# A nanobody against a nucleotidyltransferase domain protein

The target is a bacterial polymerase beta nucleotidyltransferase domain-containing protein, possibly just one domain of it. The site is mostly helical and mixes aromatic side chains with polar and charged ones.

Target sequence: MLKTELCRDDDLIIETLRGALPDLAAIYRFGSTATGQAGKDSDVDIAVLPAAPLDPTFRWTLQERLAVALHRSVDLVDLLQASTVMRMQVLESAILLFDGGPAARLRFETAACSGYARLNEERRAILDQVRREGTVYGR

Starting nanobody (VHH) sequence: QVQLQESGGGLVQPGGSLRLSCAASGSISSFDALGWYRQAPGKQRELVAAILDTGRTNYADSVKGRFTISRDNAKNTVYLQMNSLKPEDTAVYYCTAVSFVTLKTYWGQGTQVTVSS

The predicted pose of the binder on its target:
């Protein structure tokens, strides 16, 4: 995907999402199109931080409008409803396309990182128990 | 104001069929999407089926092949045909409409569907 085409796609994404979602705190592009590993036919992964959780039909309709505008499959994630794991997957690869609410965005990002750290502590305790019982070593 | 009114709910035996209807006070051709949700007691409301103004449809995995959403713009009505009903389909079913002009999702009051032997 050419650099110029990505910039044009990002403008369409921002325009479409801001038009449909008032008080939008953030828009991110993530996944393979954000890491530079996307092919021409790769899905476009987009995440939003809206003012309130999106109704699933509204989110799906918006996702399909983006797909038409971009001529590509789109996966639109509502970060208010995403799992702790999904939130971190988004943030690990994200390009921030729009910052409409910096304070809300920073609070969200901080909370997502803290929640992921606590989840890993819980998983570590489970893994430590497996190690003490001698089933898996050093893998 | 947009008002949505569901009808067609009731009691049906497993394996049976029902058709839900939703009448809108405004033209349904003006909405970007129309849909059906359901909520079983003690559970969160979930999407069942939706249809775009373009005719493209989306279904929950649990109802694919059994339920069909359709719209009749002349009658200003959206339908949900429910076949091969299971006890797990028991819920209150809500009609919805999405408008990007008003930036809102509108909800009906719901109709009870009960699948029981």
């Amino acid at each position: 995907m050419l650099k110029t085409e990505l910039c044009r796609d990002d403008d369409l994404i921002i325009e479409t999402l801001r038009g449909a979602l008032p008080d939008l705190a953030a828009i991110y592009r993530f996944g393979s199109t954000a890491t530079g590993q996307a092919g021409k036919d790769s899905d476009v992964d987009i995440a939003v931080l809206p003012a309130a959780p999106l109704d699933p039909t509204f989110r799906w309709t918006l996702q399909e409008r983006l797909a038409v505008a971009l001529h590509r499959s789109v996966d639109l994630v509502d970060l208010l409803q995403a799992s702790t794991v999904m939130r971190m997957q988004v943030l690990e690869s994200a390009i921030l396309l729009f910052d409409g609410g910096p304070a809300a965005r920073l609070r969200f990002e901080t909370a997502a990182c803290s929640g992921y750290a606590r989840l890993n502590e819980e998983r570590r305790a489970i893994l430590d128990q497996v190690r003490r019982e001698g089933t898996v070593y050093g893998r | 104001q947009v008002q949505l009114q569901e009808s067609g709910g009731g009691l049906v035996q497993p394996g049976g069929s029902l058709r839900l209807s939703c009448a809108a006070s405004g033209s349904i051709s003006s909405f970007d999407a129309l849909g059906w949700y359901r909520q079983a007691p003690g559970k969160q409301r979930e999407l069942v089926a939706a249809i775009l103004d373009t005719g493209r449809t989306n279904y929950a995995d649990s109802v694919k092949g059994r339920f069909t959403i359709s719209r009749d713009n002349a009658k200003n009505t959206v339908y949900l045909q429910m076949n091969s009903l299971k006890p797990e389909d028991t819920a209150v079913y809500y009609c919805t409409a999405v408008s990007f002009v008003t930036l809102k999702t509108y909800w009906g009051q719901g109709t009870q569907v009960t699948v029981s032997s």

Numbering runs sequentially along each chain and follows no antibody scheme. The site includes target Gly19, Ala20 and much of the stretch from Asp55 to Arg65. The binder meets it with its framework and its loops CDR1, CDR2 and CDR3.

Every structure and binding effect here is computed, not measured. Each trial makes one change to the parent, the best design up to that point.

## CDR3 and the surface around target Phe58

Does the F100L variant show enhanced affinity over the starting design? Yes, predicted affinity is enhanced. Binder Phe100 rests against target Phe58, Thr61, Leu62 and Arg65, and leucine keeps all but Leu62. Nearby, binder Val98 gains target Thr61, while binder Leu103 loses target Pro22. A smaller hydrophobic side chain may let the loop settle better. This variant becomes the parent.

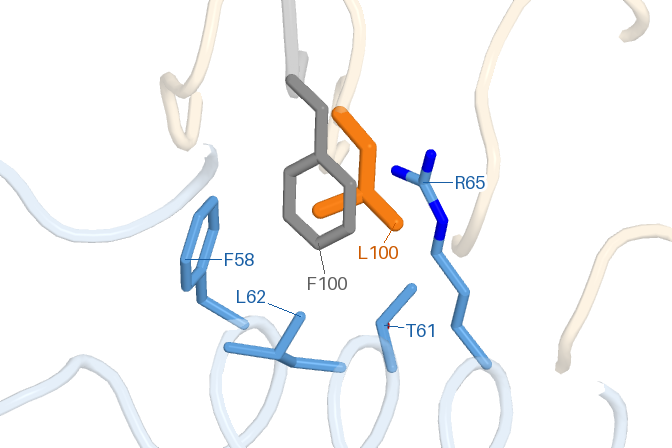
F100L, with the old side chain in gray, the new one in orange, and target Phe58, Thr61, Leu62 and Arg65 in blue. Dashes in these pictures mark polar contacts in a single prediction; only those that persist from model to model count as bonds in the text.

Any binding penalty from L100G? Yes, a predicted penalty, so leucine stays. Glycine trades the packing against target Phe58, Thr61 and Arg65 for a backbone hydrogen bond to Arg65, which probably cannot make up for the lost nonpolar surface.

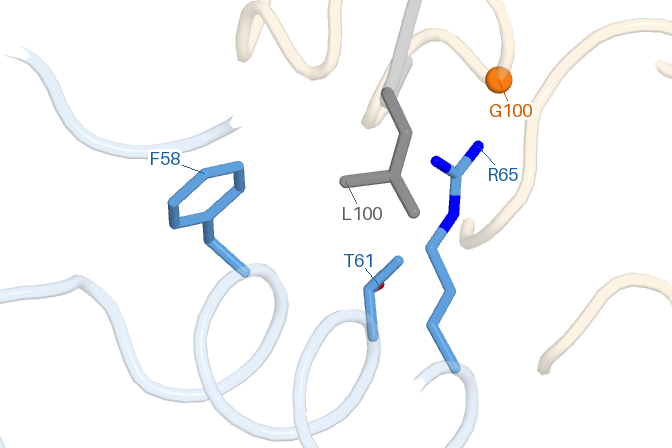
L100G beside target Phe58, Thr61 and Arg65.

Is the S99R variant a stronger binder than the parent? No, it is modelled as weaker. Binder Ser99 only grazes target Phe58, and arginine finds no lasting partner. The contacts do little to explain the loss.

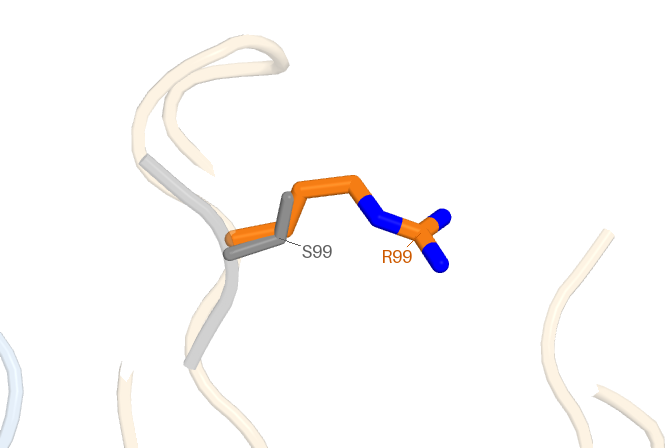
S99R, with no target residue near enough to draw.

## The loops along target Asp55 to Arg65

Does A33L reduce the binder's affinity for the target? Yes, computed affinity falls sharply. Binder Ala33, in CDR1, sits against target Thr61, whereas the leucine variant cannot be placed reliably on the target. Crowding is a plausible cause.

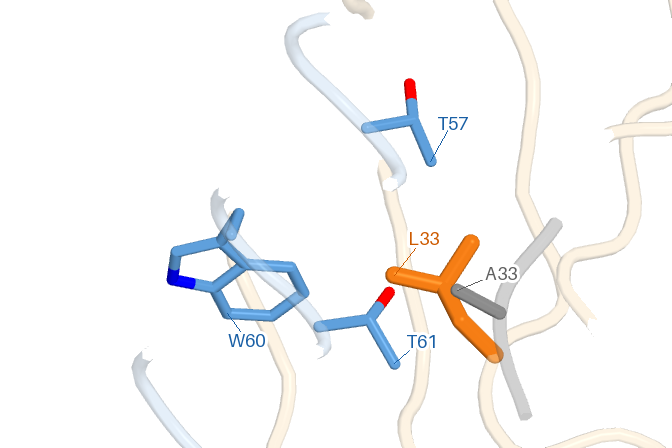
A33L beside target Thr57, Trp60 and Thr61.

Is the T105Y variant worse at binding than the parent? Yes, it is predicted to be worse. In CDR3, binder Thr105 touches target Asp55 and hydrogen-bonds to it. Tyrosine keeps the touch but loses the bond, perhaps because its hydroxyl lies too far out. Binder Tyr37 also slips off target Pro56, and binder Val98 off target Thr61.

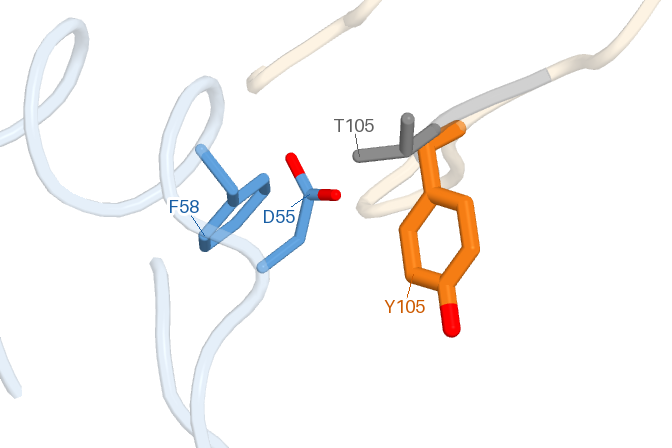
T105Y beside target Asp55 and Phe58.

Does L52Y leave the target bound more firmly than the parent does? No, far less firmly, by prediction. Binder Leu52, in CDR2, nestles among target Trp60, Thr61 and Glu64. With tyrosine no trustworthy arrangement emerges, which suggests that a long, rigid ring fits this spot poorly.

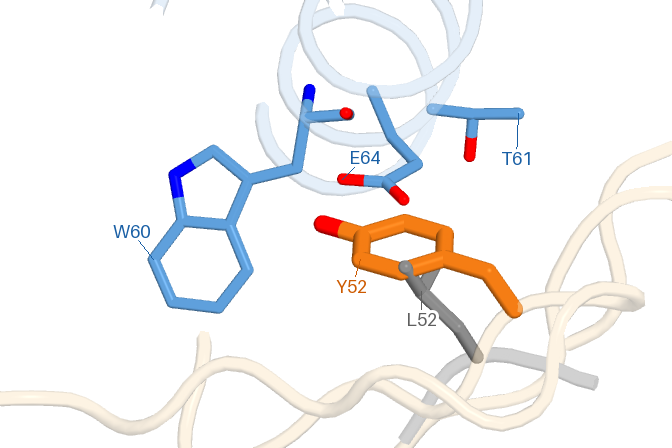
L52Y beside target Trp60, Thr61 and Glu64.

Does the L100V variant show enhanced affinity over the parent? No, modelled affinity is greatly diminished. Valine keeps target Phe58 and picks up Leu62 but gives up Thr61 and Arg65, and binder Thr105 loses its hold on target Asp55. Shorter and branched next to the backbone, valine may shift the loop.

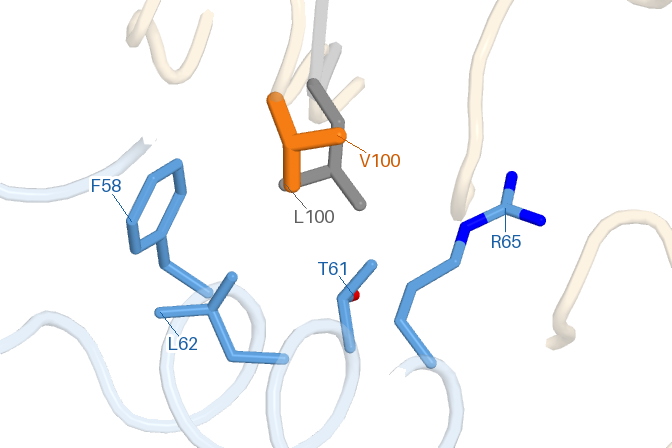
L100V beside target Phe58, Thr61, Leu62 and Arg65.

Any binding penalty from V98P? Yes, a penalty is expected. Binder Val98, in CDR3, lies against target Thr57, Phe58 and Thr61, and proline no longer reaches Thr61. Proline also restricts the backbone and removes its amide hydrogen, which could add to the cost.

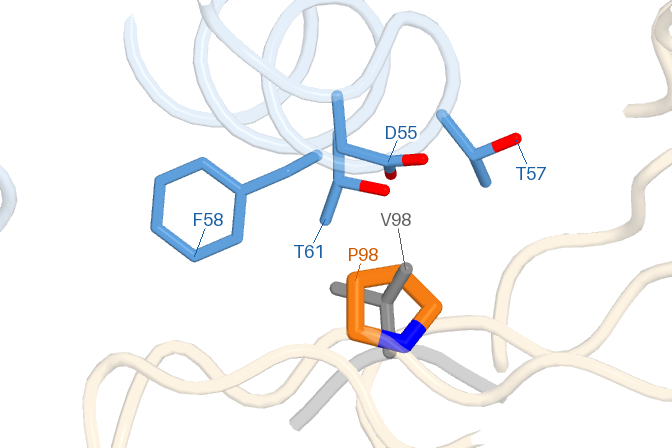
V98P beside target Asp55, Thr57, Phe58 and Thr61.

## Around target Trp60 and Phe58

Is the N58F variant a stronger binder than the parent? No, the two are predicted to be about equivalent. Binder Asn58, in CDR2, leans on target Trp60, and phenylalanine does likewise. Offering the tryptophan an aromatic partner brings no evident gain, so asparagine stays.

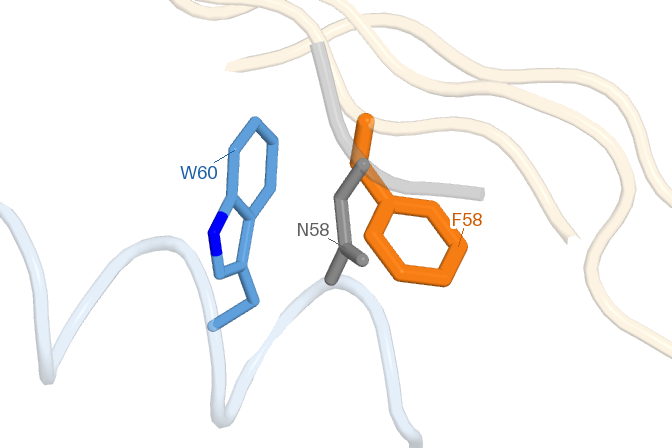
The binder's N58F beside target Trp60.

Does L100W reduce the binder's affinity for the target? Yes, predicted affinity drops steeply. Tryptophan keeps leucine's partners and adds target Ala20 and Leu62, but binder Val98 loses target Thr61. The bulky ring may disturb its neighbours' fit, so touching more of the target need not help.

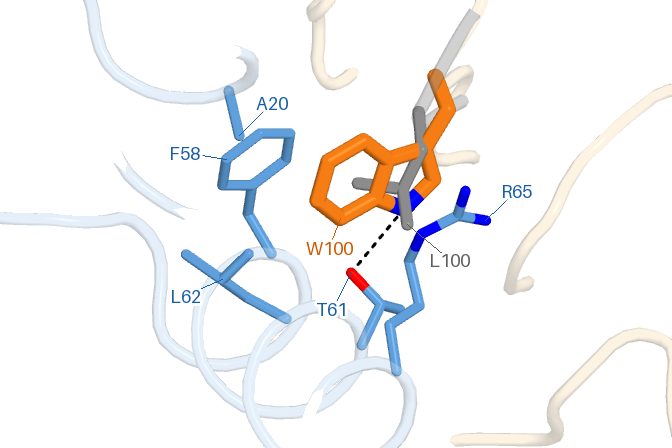
L100W beside target Ala20, Phe58, Thr61, Leu62 and Arg65.

Is the S99N variant worse at binding than the parent? Yes, it is computed to be worse. Asparagine, like serine, only brushes target Phe58, so the contacts offer no explanation. Since arginine also does worse, the shape of CDR3 may depend on a small residue here.

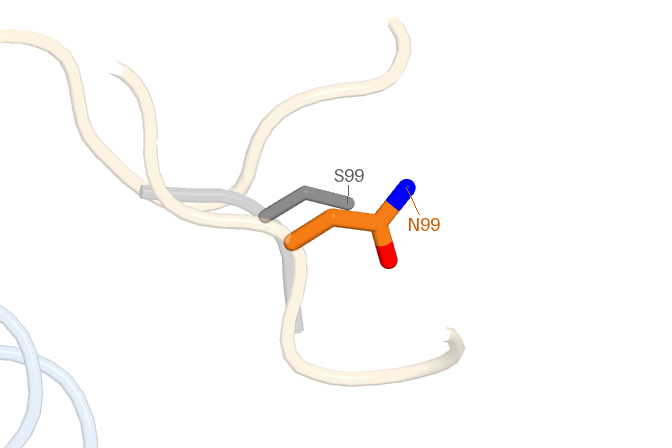
S99N, with no target residue near enough to draw.

## The edge near target Ala20, and CDR1

Does L103F leave the target bound more firmly than the parent does? No, about as firmly in the model. Binder Leu103, in CDR3, touches target Ala20, and phenylalanine reaches Gly19 as well. The extra reach earns nothing apparent, and the change is not kept.

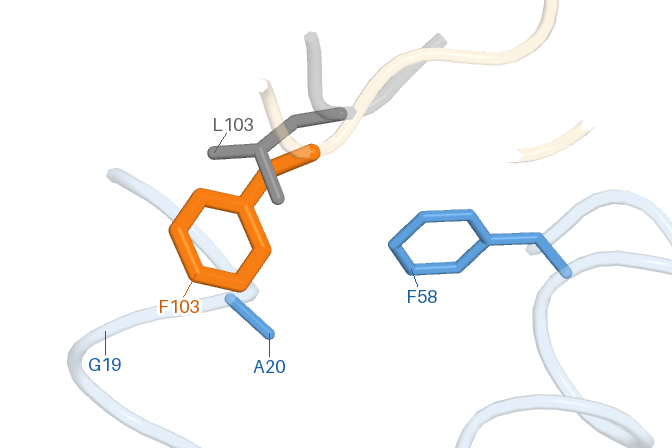
L103F beside target Gly19, Ala20 and Phe58.

Does the L100E variant show enhanced affinity over the parent? No, predicted affinity is much diminished. Leucine's packing against target Phe58, Thr61 and Arg65 gives way to an uncertain placement of the binder. Although Arg65 could in principle pair with glutamate, a charge probably costs too much on this largely nonpolar patch.

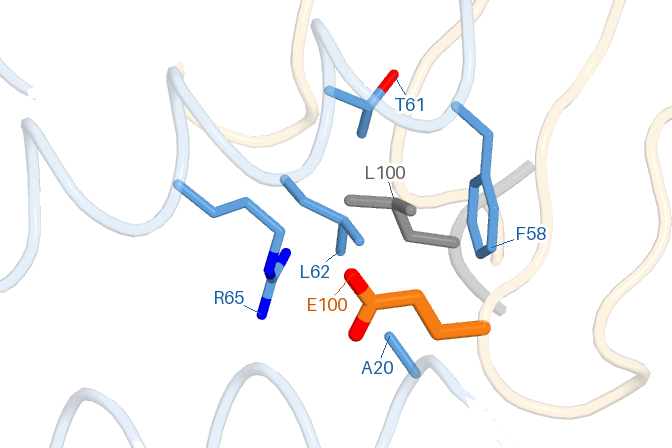
L100E beside target Ala20, Phe58, Thr61, Leu62 and Arg65.

Any binding penalty from L34M? None; the prediction is a bonus. Neither leucine nor methionine at this CDR1 position keeps contact with the target, so any benefit is presumably indirect, perhaps through packing within the nanobody. The new parent carries F100L and L34M.

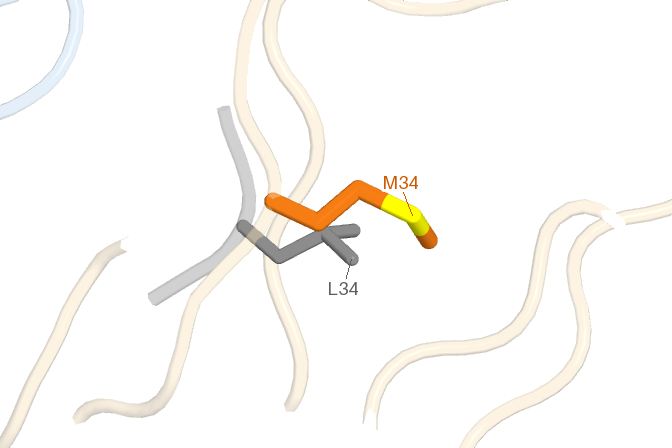
L34M, with no target residue near enough to draw.

Is the L103G variant a stronger binder than the parent? Yes, it is modelled as stronger. Where binder Leu103 rests on target Ala20, glycine only skims Ala20 and Phe58. Binder Leu100, however, now reaches target Ala20 and Leu62. Glycine's small size or flexibility may let Leu100 settle in as leucine and phenylalanine at 103 do not. The change joins the parent.

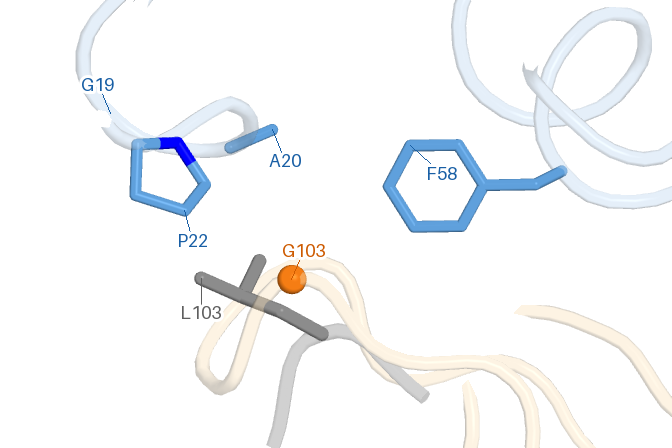
L103G beside target Gly19, Ala20, Pro22 and Phe58.

## Side chains facing target Thr61

Does L100G reduce this parent's affinity for the target? Yes, computed affinity falls a long way. Binder Leu100 now spans target Ala20, Phe58, Thr61, Leu62 and Arg65, and with glycine there is no dependable model of the complex. The loss exceeds that of the earlier L100G trial, possibly because binder Leu103 is no longer there to support the loop.

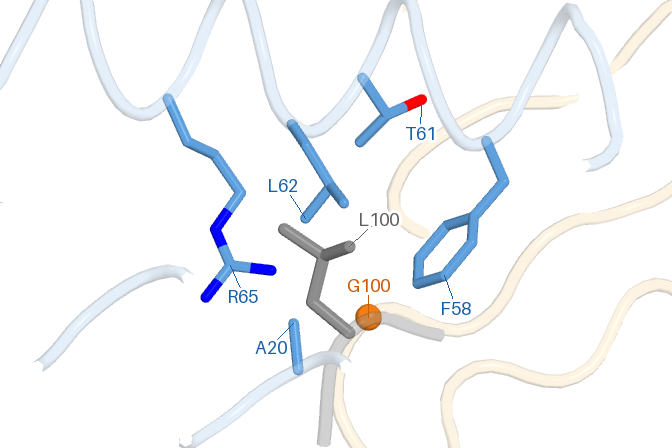
L100G beside target Ala20, Phe58, Thr61, Leu62 and Arg65.

Is the A33L variant worse at binding than this parent? Yes, it is predicted to be worse, though by less than in the earlier A33L trial. Alanine meets only target Thr61, while leucine also reaches Thr57 and Trp60. A loss in both settings suggests that the space suits a small side chain, and alanine stays.

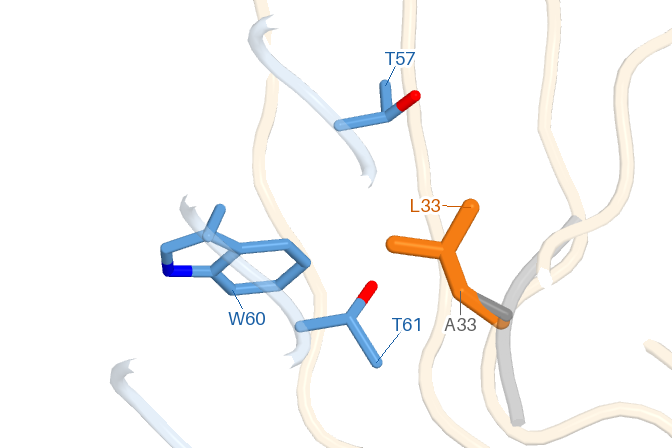
A33L beside target Thr57, Trp60 and Thr61.

## The whole interface

The best design overall carries L34M, F100L and L103G. It is predicted to bind far better than the starting nanobody, and its interface is modelled with confidence.

Final sequence: QVQLQESGGGLVQPGGSLRLSCAASGSISSFDAMGWYRQAPGKQRELVAAILDTGRTNYADSVKGRFTISRDNAKNTVYLQMNSLKPEDTAVYYCTAVSLVTGKTYWGQGTQVTVSS

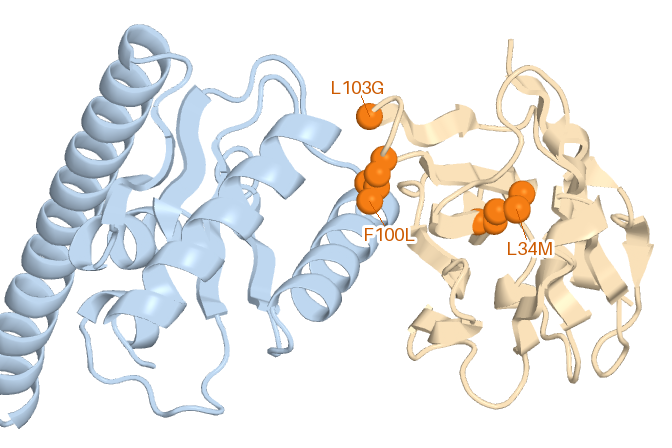
The final complex, with the target in pale blue, the binder in pale orange, and side chains that differ from the start as orange spheres.

The predictions favor a medium-sized hydrophobic side chain at binder position 100, lying across target Phe58, Thr61 and Arg65. Leucine does best of those tried, ahead of phenylalanine, while glycine, valine, tryptophan and glutamate fare poorly. They also favor glycine at binder position 103 and methionine at 34, both apparently acting indirectly.

Along the target helix, the preferred binder residues are compact and nonpolar: Ala33, Leu52 and Val98 all meet target Thr61. Polar contacts flank them. Binder Thr105 hydrogen-bonds to target Asp55, and binder Tyr37 to target Thr57. Salt bridges join binder Asp32 and Asp53 to target Arg65, and binder Arg56 to target Glu64. Of these polar positions, only 105 is tested.

By these predictions, the things to avoid in the binder are extra bulk at 33, 52, 99 and 105, and proline at 98. Phenylalanine at binder position 58 or 103 is tolerated without gain. Overall, the models favor a close fit around the helix over larger side chains.